# Substitutions in a minibinder against a helix-turn-helix protein

The target is a helix-turn-helix protein, or possibly one domain of it, from Williamwhitmania taraxaci. Its site combines the N-terminal stretch with a largely hydrophobic C-terminal helical region bordered by aspartates.

Target sequence: MLNKVNYSFLLTENMNIGSKITELRKTQSWSQADLAEKIQASRVIVGKYERNEAAPSIDIAKKIADAFGISLDYLDISVILCHLFR

Starting binder, 92 residues: SDMEELEELLRKMEMAARLIRAHSRRMRARARPSQEPQFEEIDRLLREMERLLRRARRAARRGDLERLDRILFRVAKLINKIVSMFTEIAAQ

Predicted complex (target, then binder):
């Protein structure tokens, strides 16, 4: 039996940018609406990013990194790989 | 077909290896001396991944579905490990 289901699980679980965004946001005591305002996005799309229902573009990842005061290097490889394996 | 699906995954993993190597070089340029062993290990894992990808391409050319599948699973595990190491380095 091919490992196709296991590939998807293995690759996407460790590339879970949404969980990282949630943790960073909560560390700042920000609501999803607060983060949305800082990155000039809707609260709805921020919720989707955090639940992994949508993946942020590279441009959005830059805004997220800027909002949290962290290097884009921490976010961009996970975003890029997530899009590649979708 | 299953072979077509695995070949597409192979192409994606080949691209991932190139992206991971470029990312590692960028992070390493800002690394502290204490972090050099971690980047040396990432480089070792990347070399192993690249070797496995060459073997996977050969298996694909031969139509060896079972071997291709086994190799790609090992590559997926390496990608997972390297990404986790990037996260560990970033947290330092």
């Amino acid at each position: 039996m091919l490992n196709k289901v296991n590939y998807s699980f293995l690759l996407t679980e460790n590339m879970n940018i949404g969980s990282k965004i949630t943790e960073l946001r909560k560390t700042q005591s920000w609501s999803q609406a607060d983060l949305a305002e800082k990155i000039q996005a809707s609260r709805v799309i921020v919720g989707k990013y955090e639940r992994n229902e949508a993946a942020p573009s590279i441009d959005i990842a830059k805004k997220i990194a800027d909002a949290f005061g962290i290097s884009l290097d921490y976010l961009d490889i996970s975003v890029i790989l997530c899009h590649l394996f979708r | 077909s299953d072979m077509e699906e695995l070949e597409e995954l192979l192409r994606k993993m080949e691209m991932a290896a190139r992206l991971i190597r470029a990312h590692s070089r960028r992070m390493r340029a800002r690394a502290r001396p204490s972090q050099e062993p971690q980047f040396e290990e990432i480089d070792r894992l990347l070399r192993e991944m690249e070797r496995l990808l060459r073997r996977a391409r050969r298996a694909a050319r031969r139509g060896d579905l079972e071997r291709l599948d086994r190799i790609l699973f090992r590559v997926a595990k390496l990608i997972n490990k390297i990404v986790s190491m990037f996260t560990e380095i970033a947290a330092q």

The binder met this site with helices 1 and 3. Each mutant was compared with the reference, the best design so far, and carried two binder substitutions, so neither alone can take the credit or blame. All structures, and all verdicts on binding, were computed rather than measured.

## 1. Positions 5 and 87

Changing glutamate 5 to aspartate and threonine 87 to aspartate was predicted to be advantageous. On helix 1, Asp5 preserved a salt bridge to target Lys4 and added packing against it. On helix 3, Thr87 had only grazed target Lys20, whereas Asp87 formed a salt bridge, plausibly a better use of that positive charge. This mutant became the reference.

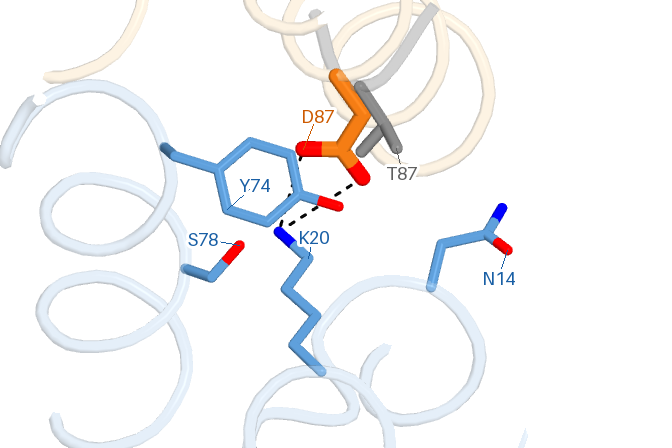
Threonine 87 to aspartate near target Lys20 and Tyr74, with the old side chain gray, the new one orange and target residues blue. Here and below, any dashes link polar atoms that lie close in one sampled model; a bond that most other predictions lack is treated as absent in the text.

## 2. Positions 23 and 80

With histidine 23 to lysine and asparagine 80 to proline, the modelled interaction got stronger. His23 had rested against target Asp73 and Ile77. Lys23 kept the Ile77 contact, hydrogen-bonded to the Asp73 backbone and formed salt bridges with both Asp73 and Asp76, apparently suiting this acidic patch.

Pro80 gave up hydrogen bonds to target Leu10 and Asn14 but packed against Asn14. Nearby, binder Ile79 and Val83 gained contacts with target Met15 and Ile77, respectively. Both substitutions were carried forward.

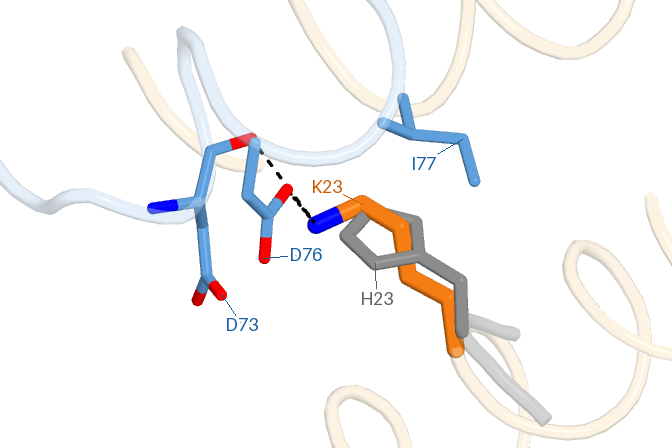
Histidine 23 to lysine beside target Asp73, Asp76 and Ile77.

## 3. Positions 16 and 73

Alanine 16 to serine, paired with phenylalanine 73 to glutamine, was strongly disfavored by the calculation. Ser16 still touched target Phe85, though it brought a hydroxyl to a nonpolar ring. Binder Phe73 had covered target Asn3, Tyr7 and Leu10; Gln73 met Val5 and Tyr7 instead. Salt bridges to target Lys4 and Asp73 also disappeared. Poorer hydrophobic packing may have contributed.

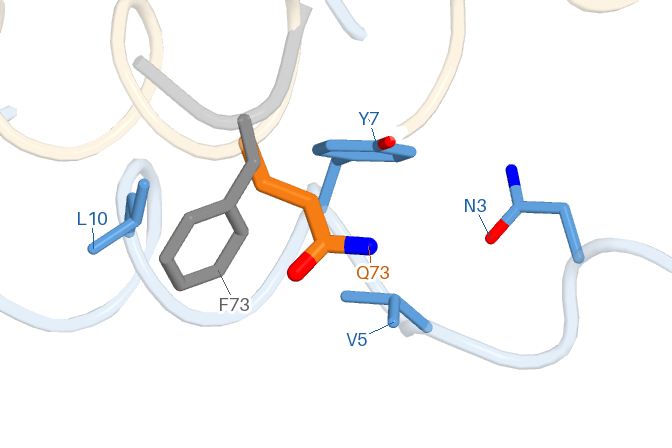
Phenylalanine 73 to glutamine among target Asn3, Val5, Tyr7 and Leu10.

## 4. Positions 16 and 87

Alanine 16 to methionine with aspartate 87 to valine was predicted to be highly damaging. No reliable complex emerged, leaving the new contacts unknown. Methionine may have been too large where alanine met target Phe85, and valine could not pair with target Lys20.

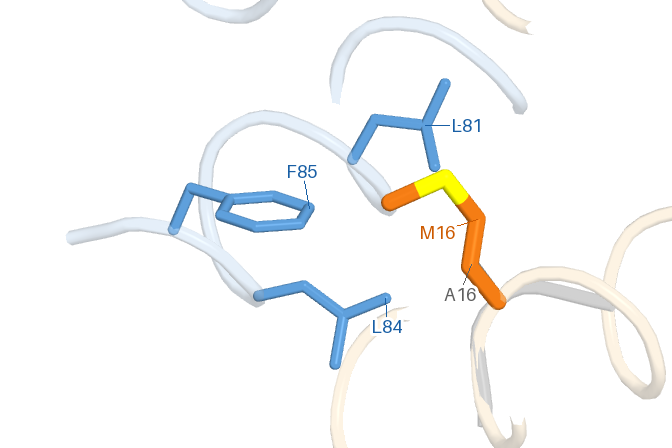
Alanine 16 to methionine near target Leu81, Leu84 and Phe85.

## 5. Positions 12 and 66

The modelled interaction got much weaker with lysine 12 to isoleucine and glutamate 66 to tyrosine. Lys12 had lain against target Leu84 and Phe85 while hydrogen-bonding to the Leu84 backbone, which an isoleucine side chain cannot do. Glu66 had touched target Leu2. The mutant's placement was too uncertain to show what replaced these contacts.

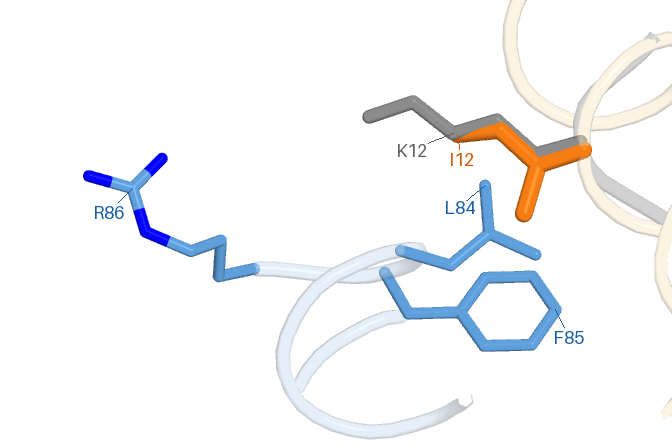
Lysine 12 to isoleucine, overlaid on the reference pose, beside target Leu84, Phe85 and Arg86.

## 6. Positions 27 and 69

The calculation disfavored methionine 27 to phenylalanine combined with aspartate 69 to asparagine. Phe27 touched target Asp73, as methionine had. Asn69 retained the contacts with target Leu2 and Tyr7 but lost the packing and hydrogen bonds to Asn3, suggesting that a carboxylate suited this spot better than an amide. Binder Phe73 also lost its contact with Asn3.

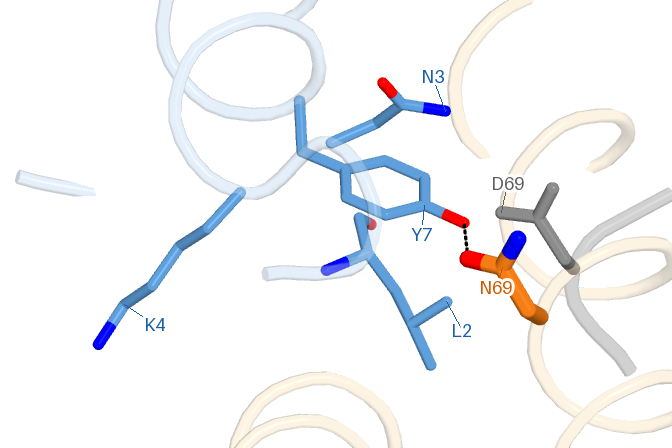
Aspartate 69 to asparagine near target Leu2, Asn3 and Tyr7.

## 7. Positions 73 and 87

Phenylalanine 73 to aspartate and aspartate 87 to leucine were together predicted to be damaging. The binder's new Asp73 only brushed target Asn3 and Tyr7 and missed Leu10. Like glutamine, it seemed a poor stand-in for the ring. Leu87 kept the packing against target Tyr74 but forfeited the Lys20 salt bridge.

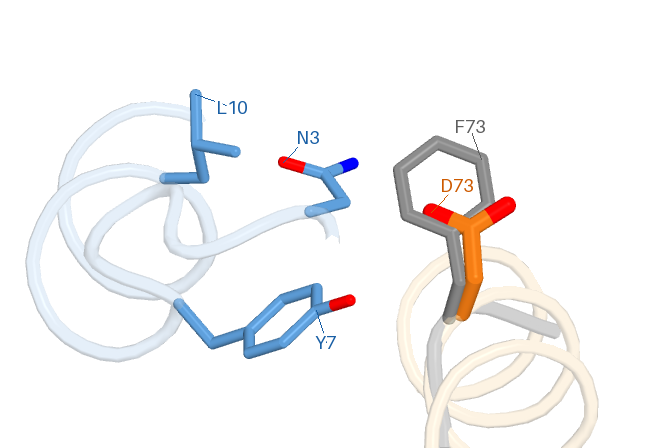
Phenylalanine 73 to aspartate beside target Asn3, Tyr7 and Leu10.

## 8. Positions 15 and 30

Methionine 15 to leucine with arginine 30 to isoleucine made the modelled interaction far weaker. Both on helix 1, these positions responded differently: Leu15 preserved the contact with target Leu84, while Ile30 made no lasting contact. Losing the salt bridge from Arg30 to target Asp73 was the likelier cause.

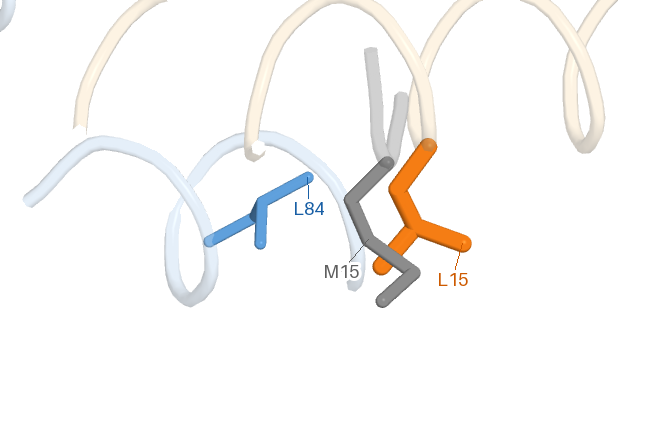
Methionine 15 to leucine next to target Leu84.

## 9. Positions 6 and 69

The mutant carrying leucine 6 to tyrosine and aspartate 69 to tryptophan was heavily disfavored by the calculation, which could not place it confidently. Leu6 had scarcely reached target Tyr7, but Asp69 had hydrogen-bonded to target Asn3 and Tyr7. A bulky indole probably could not reproduce that compact polar network.

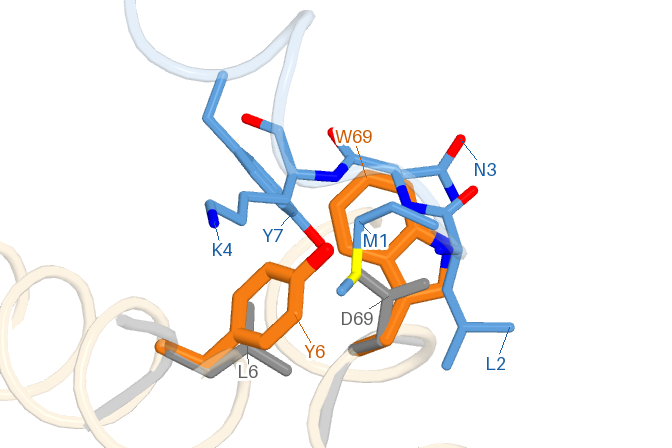
Leucine 6 to tyrosine and aspartate 69 to tryptophan, overlaid on the reference pose, near target Leu2, Asn3 and Tyr7.

## 10. Positions 30 and 83

Arginine 30 to aspartate plus valine 83 to tyrosine was predicted to be severely damaging, and the binding pose was unresolved. Asp30 would put a negative charge where arginine had paired with target Asp73. Tyrosine may also have crowded the space where Val83 contacted target Met15 and Ile77.

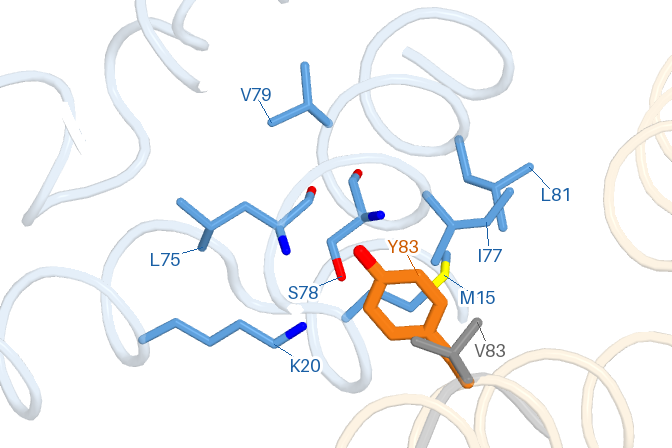
Valine 83 to tyrosine, overlaid on the reference pose, near target Met15, Ile77 and Leu81.

## 11. Positions 9 and 30

After leucine 9 to phenylalanine and arginine 30 to histidine, the modelled interaction weakened sharply, with no dependable pose. Leu9 had packed against target Tyr7 and Phe85, where another ring might not fit. Histidine, shorter than arginine and mostly uncharged, was unlikely to sustain the salt bridge to target Asp73.

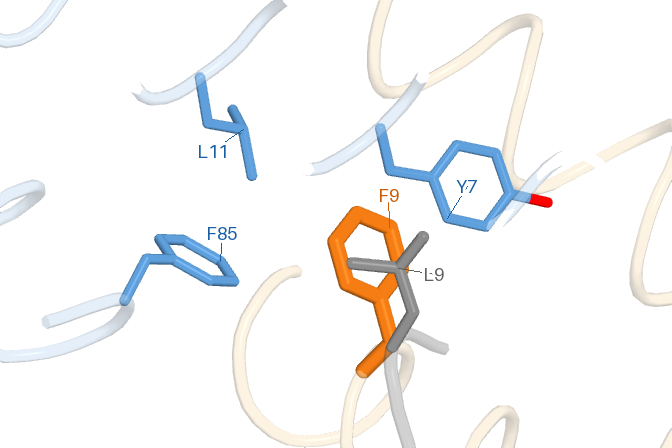
Leucine 9 to phenylalanine near target Tyr7, Leu11 and Phe85.

## 12. Positions 79 and 90

The calculation strongly disfavored isoleucine 79 to phenylalanine with alanine 90 to asparagine. Phe79 kept target Leu11 and Phe85 but lost Met15, while Asn90 kept target Tyr74 but lost Asp73. The contacts of binder Arg30 and Val83 with target Asp73 and Ile77 also went, so the larger side chains may have shifted the binder.

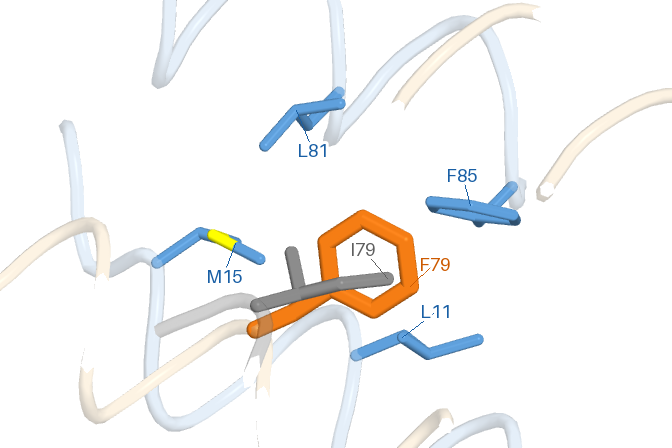
Isoleucine 79 to phenylalanine among target Leu11, Met15, Leu81 and Phe85.

## 13. Positions 9 and 87

Leucine 9 to glycine alongside aspartate 87 to arginine was predicted to be very damaging. Without a trustworthy pose, only the chemistry offered clues. Glycine removed the side chain that had met target Tyr7 and Phe85, and tends to destabilize helices. Arg87 would be expected to repel target Lys20.

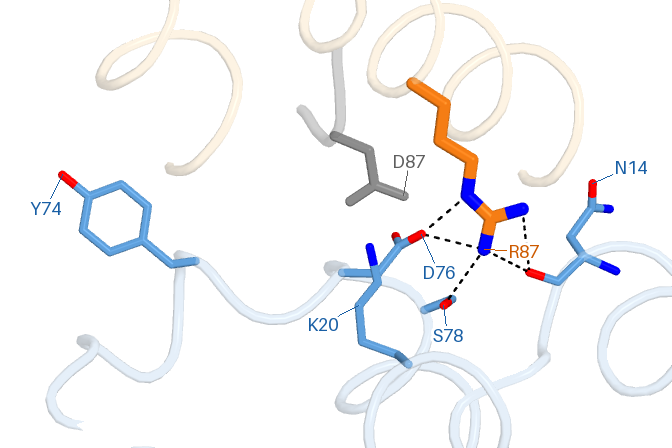
Aspartate 87 to arginine near target Lys20, Tyr74 and Asp76.

## 14. Positions 9 and 69

Combining leucine 9 to phenylalanine with aspartate 69 to tyrosine left the modelled interaction much weaker and its geometry uncertain. Both original residues had contacted target Tyr7. Two added rings may have overfilled its surroundings while disrupting the hydrogen bonds to target Asn3.

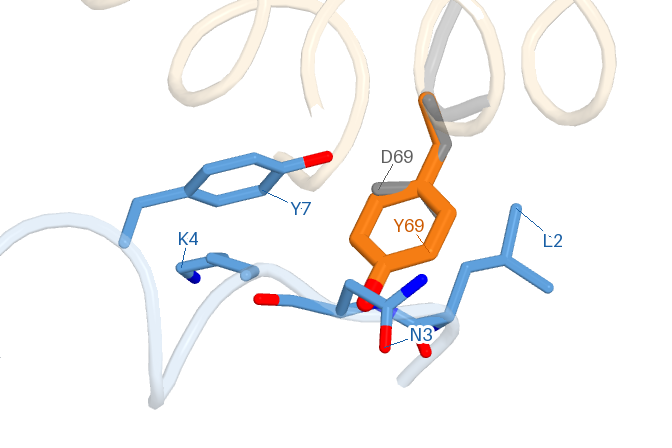
Aspartate 69 to tyrosine, overlaid on the reference pose, beside target Leu2, Asn3 and Tyr7.

## 15. Positions 15 and 91

Methionine 15 to glutamine with alanine 91 to arginine was favored by the calculation. Gln15 touched target Leu84, as methionine and leucine had. Near the end of helix 3, Ala91 had made no consistent contact, but the long Arg91 side chain reached target Tyr74, a possible source of the gain.

Binder Pro80 took over from Ile79 in contacting target Met15, and binder Asp5 lost its interactions with target Lys4. This mutant became the reference.

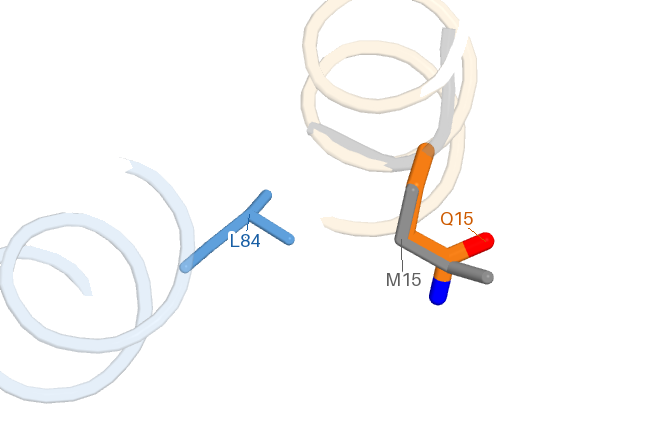
Methionine 15 to glutamine next to target Leu84.

## 16. Positions 9 and 69

Leucine 9 to alanine with aspartate 69 to tyrosine was predicted to be highly damaging and gave no credible pose. Alanine probably fell short of target Tyr7 and Phe85, while tyrosine removed the carboxylate beside target Asn3. Tyr69 had now fared badly with both a larger and a smaller residue at position 9.

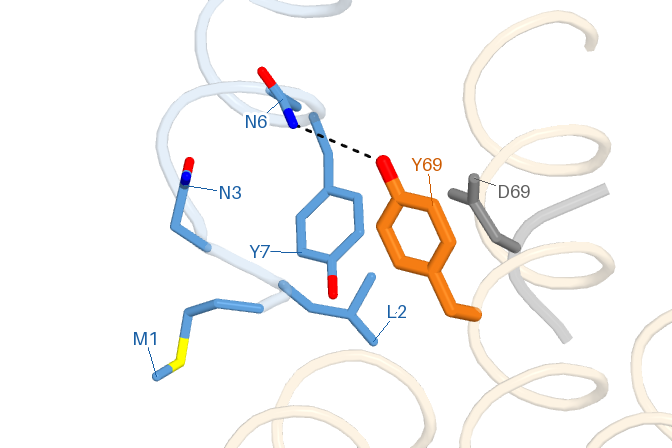
Aspartate 69 to tyrosine near target Leu2, Asn3 and Tyr7.

## 17. Positions 23 and 79

With lysine 23 to glutamate and isoleucine 79 to valine, the modelled interaction got far weaker. Glu23 still touched target Ile77, but placed a like charge beside Asp73 and Asp76, probably turning attraction into repulsion. Val79 kept target Leu11 and exchanged Phe85 for Met15. New salt bridges from binder Asp5 to target Lys4 and binder Arg26 to target Asp73 evidently did not compensate.

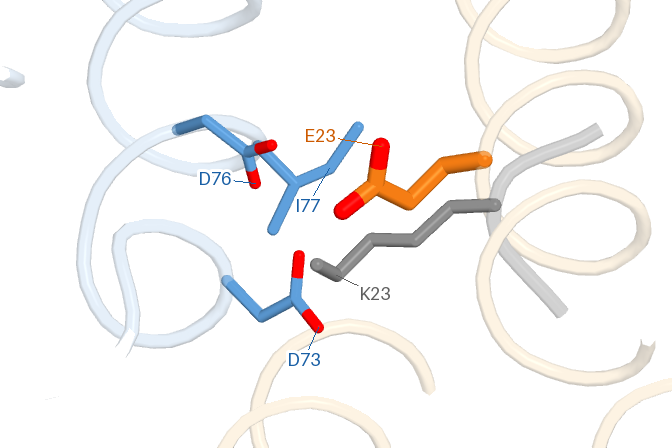
Lysine 23 to glutamate beside target Asp73, Asp76 and Ile77.

## What the predictions favor

Mutant 15 was the best design overall, with a confidently modelled interface and predicted binding far better than the start's. It carried Asp5, Gln15, Lys23, Pro80, Asp87 and Arg91.

Final binder: SDMEDLEELLRKMEQAARLIRAKSRRMRARARPSQEPQFEEIDRLLREMERLLRRARRAARRGDLERLDRILFRVAKLIPKIVSMFDEIARQ

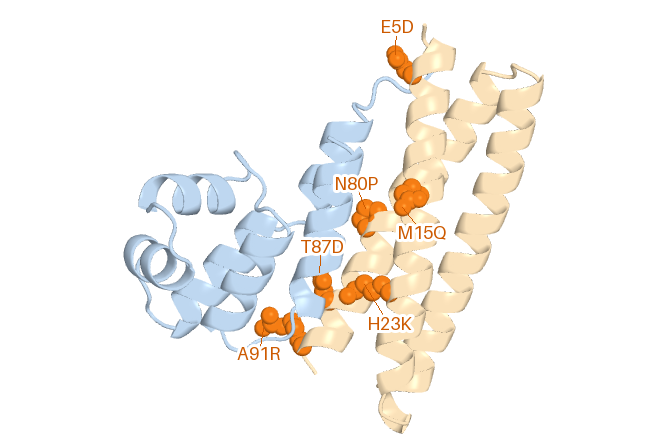
The final complex, with the target pale blue, the binder pale orange and side chains that differ from the start as orange spheres.

The predictions favored matching the target's charges: binder Lys23 and Arg30 facing its Asp73 and Asp76 patch, and binder Asp87 facing its Lys20. They also favored hydrogen bonds from binder Asp69 to target Asn3 and Tyr7, and from binder Lys12 to the target's C-terminal backbone.

Between these polar anchors, the preferred packing used binder Leu9, Ala16 and Ile79 around target Phe85, aromatic Phe73 against target Tyr7, and compact Pro80 and Val83 against target Met15. Binder Arg91 extended the interface at target Tyr74.

Although every substitution was tested with a partner, the predictions argued against removing or reversing the charges at binder positions 23, 30, 69 and 87, putting polar residues at 73, resizing 9, 16 or 79, and adding bulky rings at 69 or 83.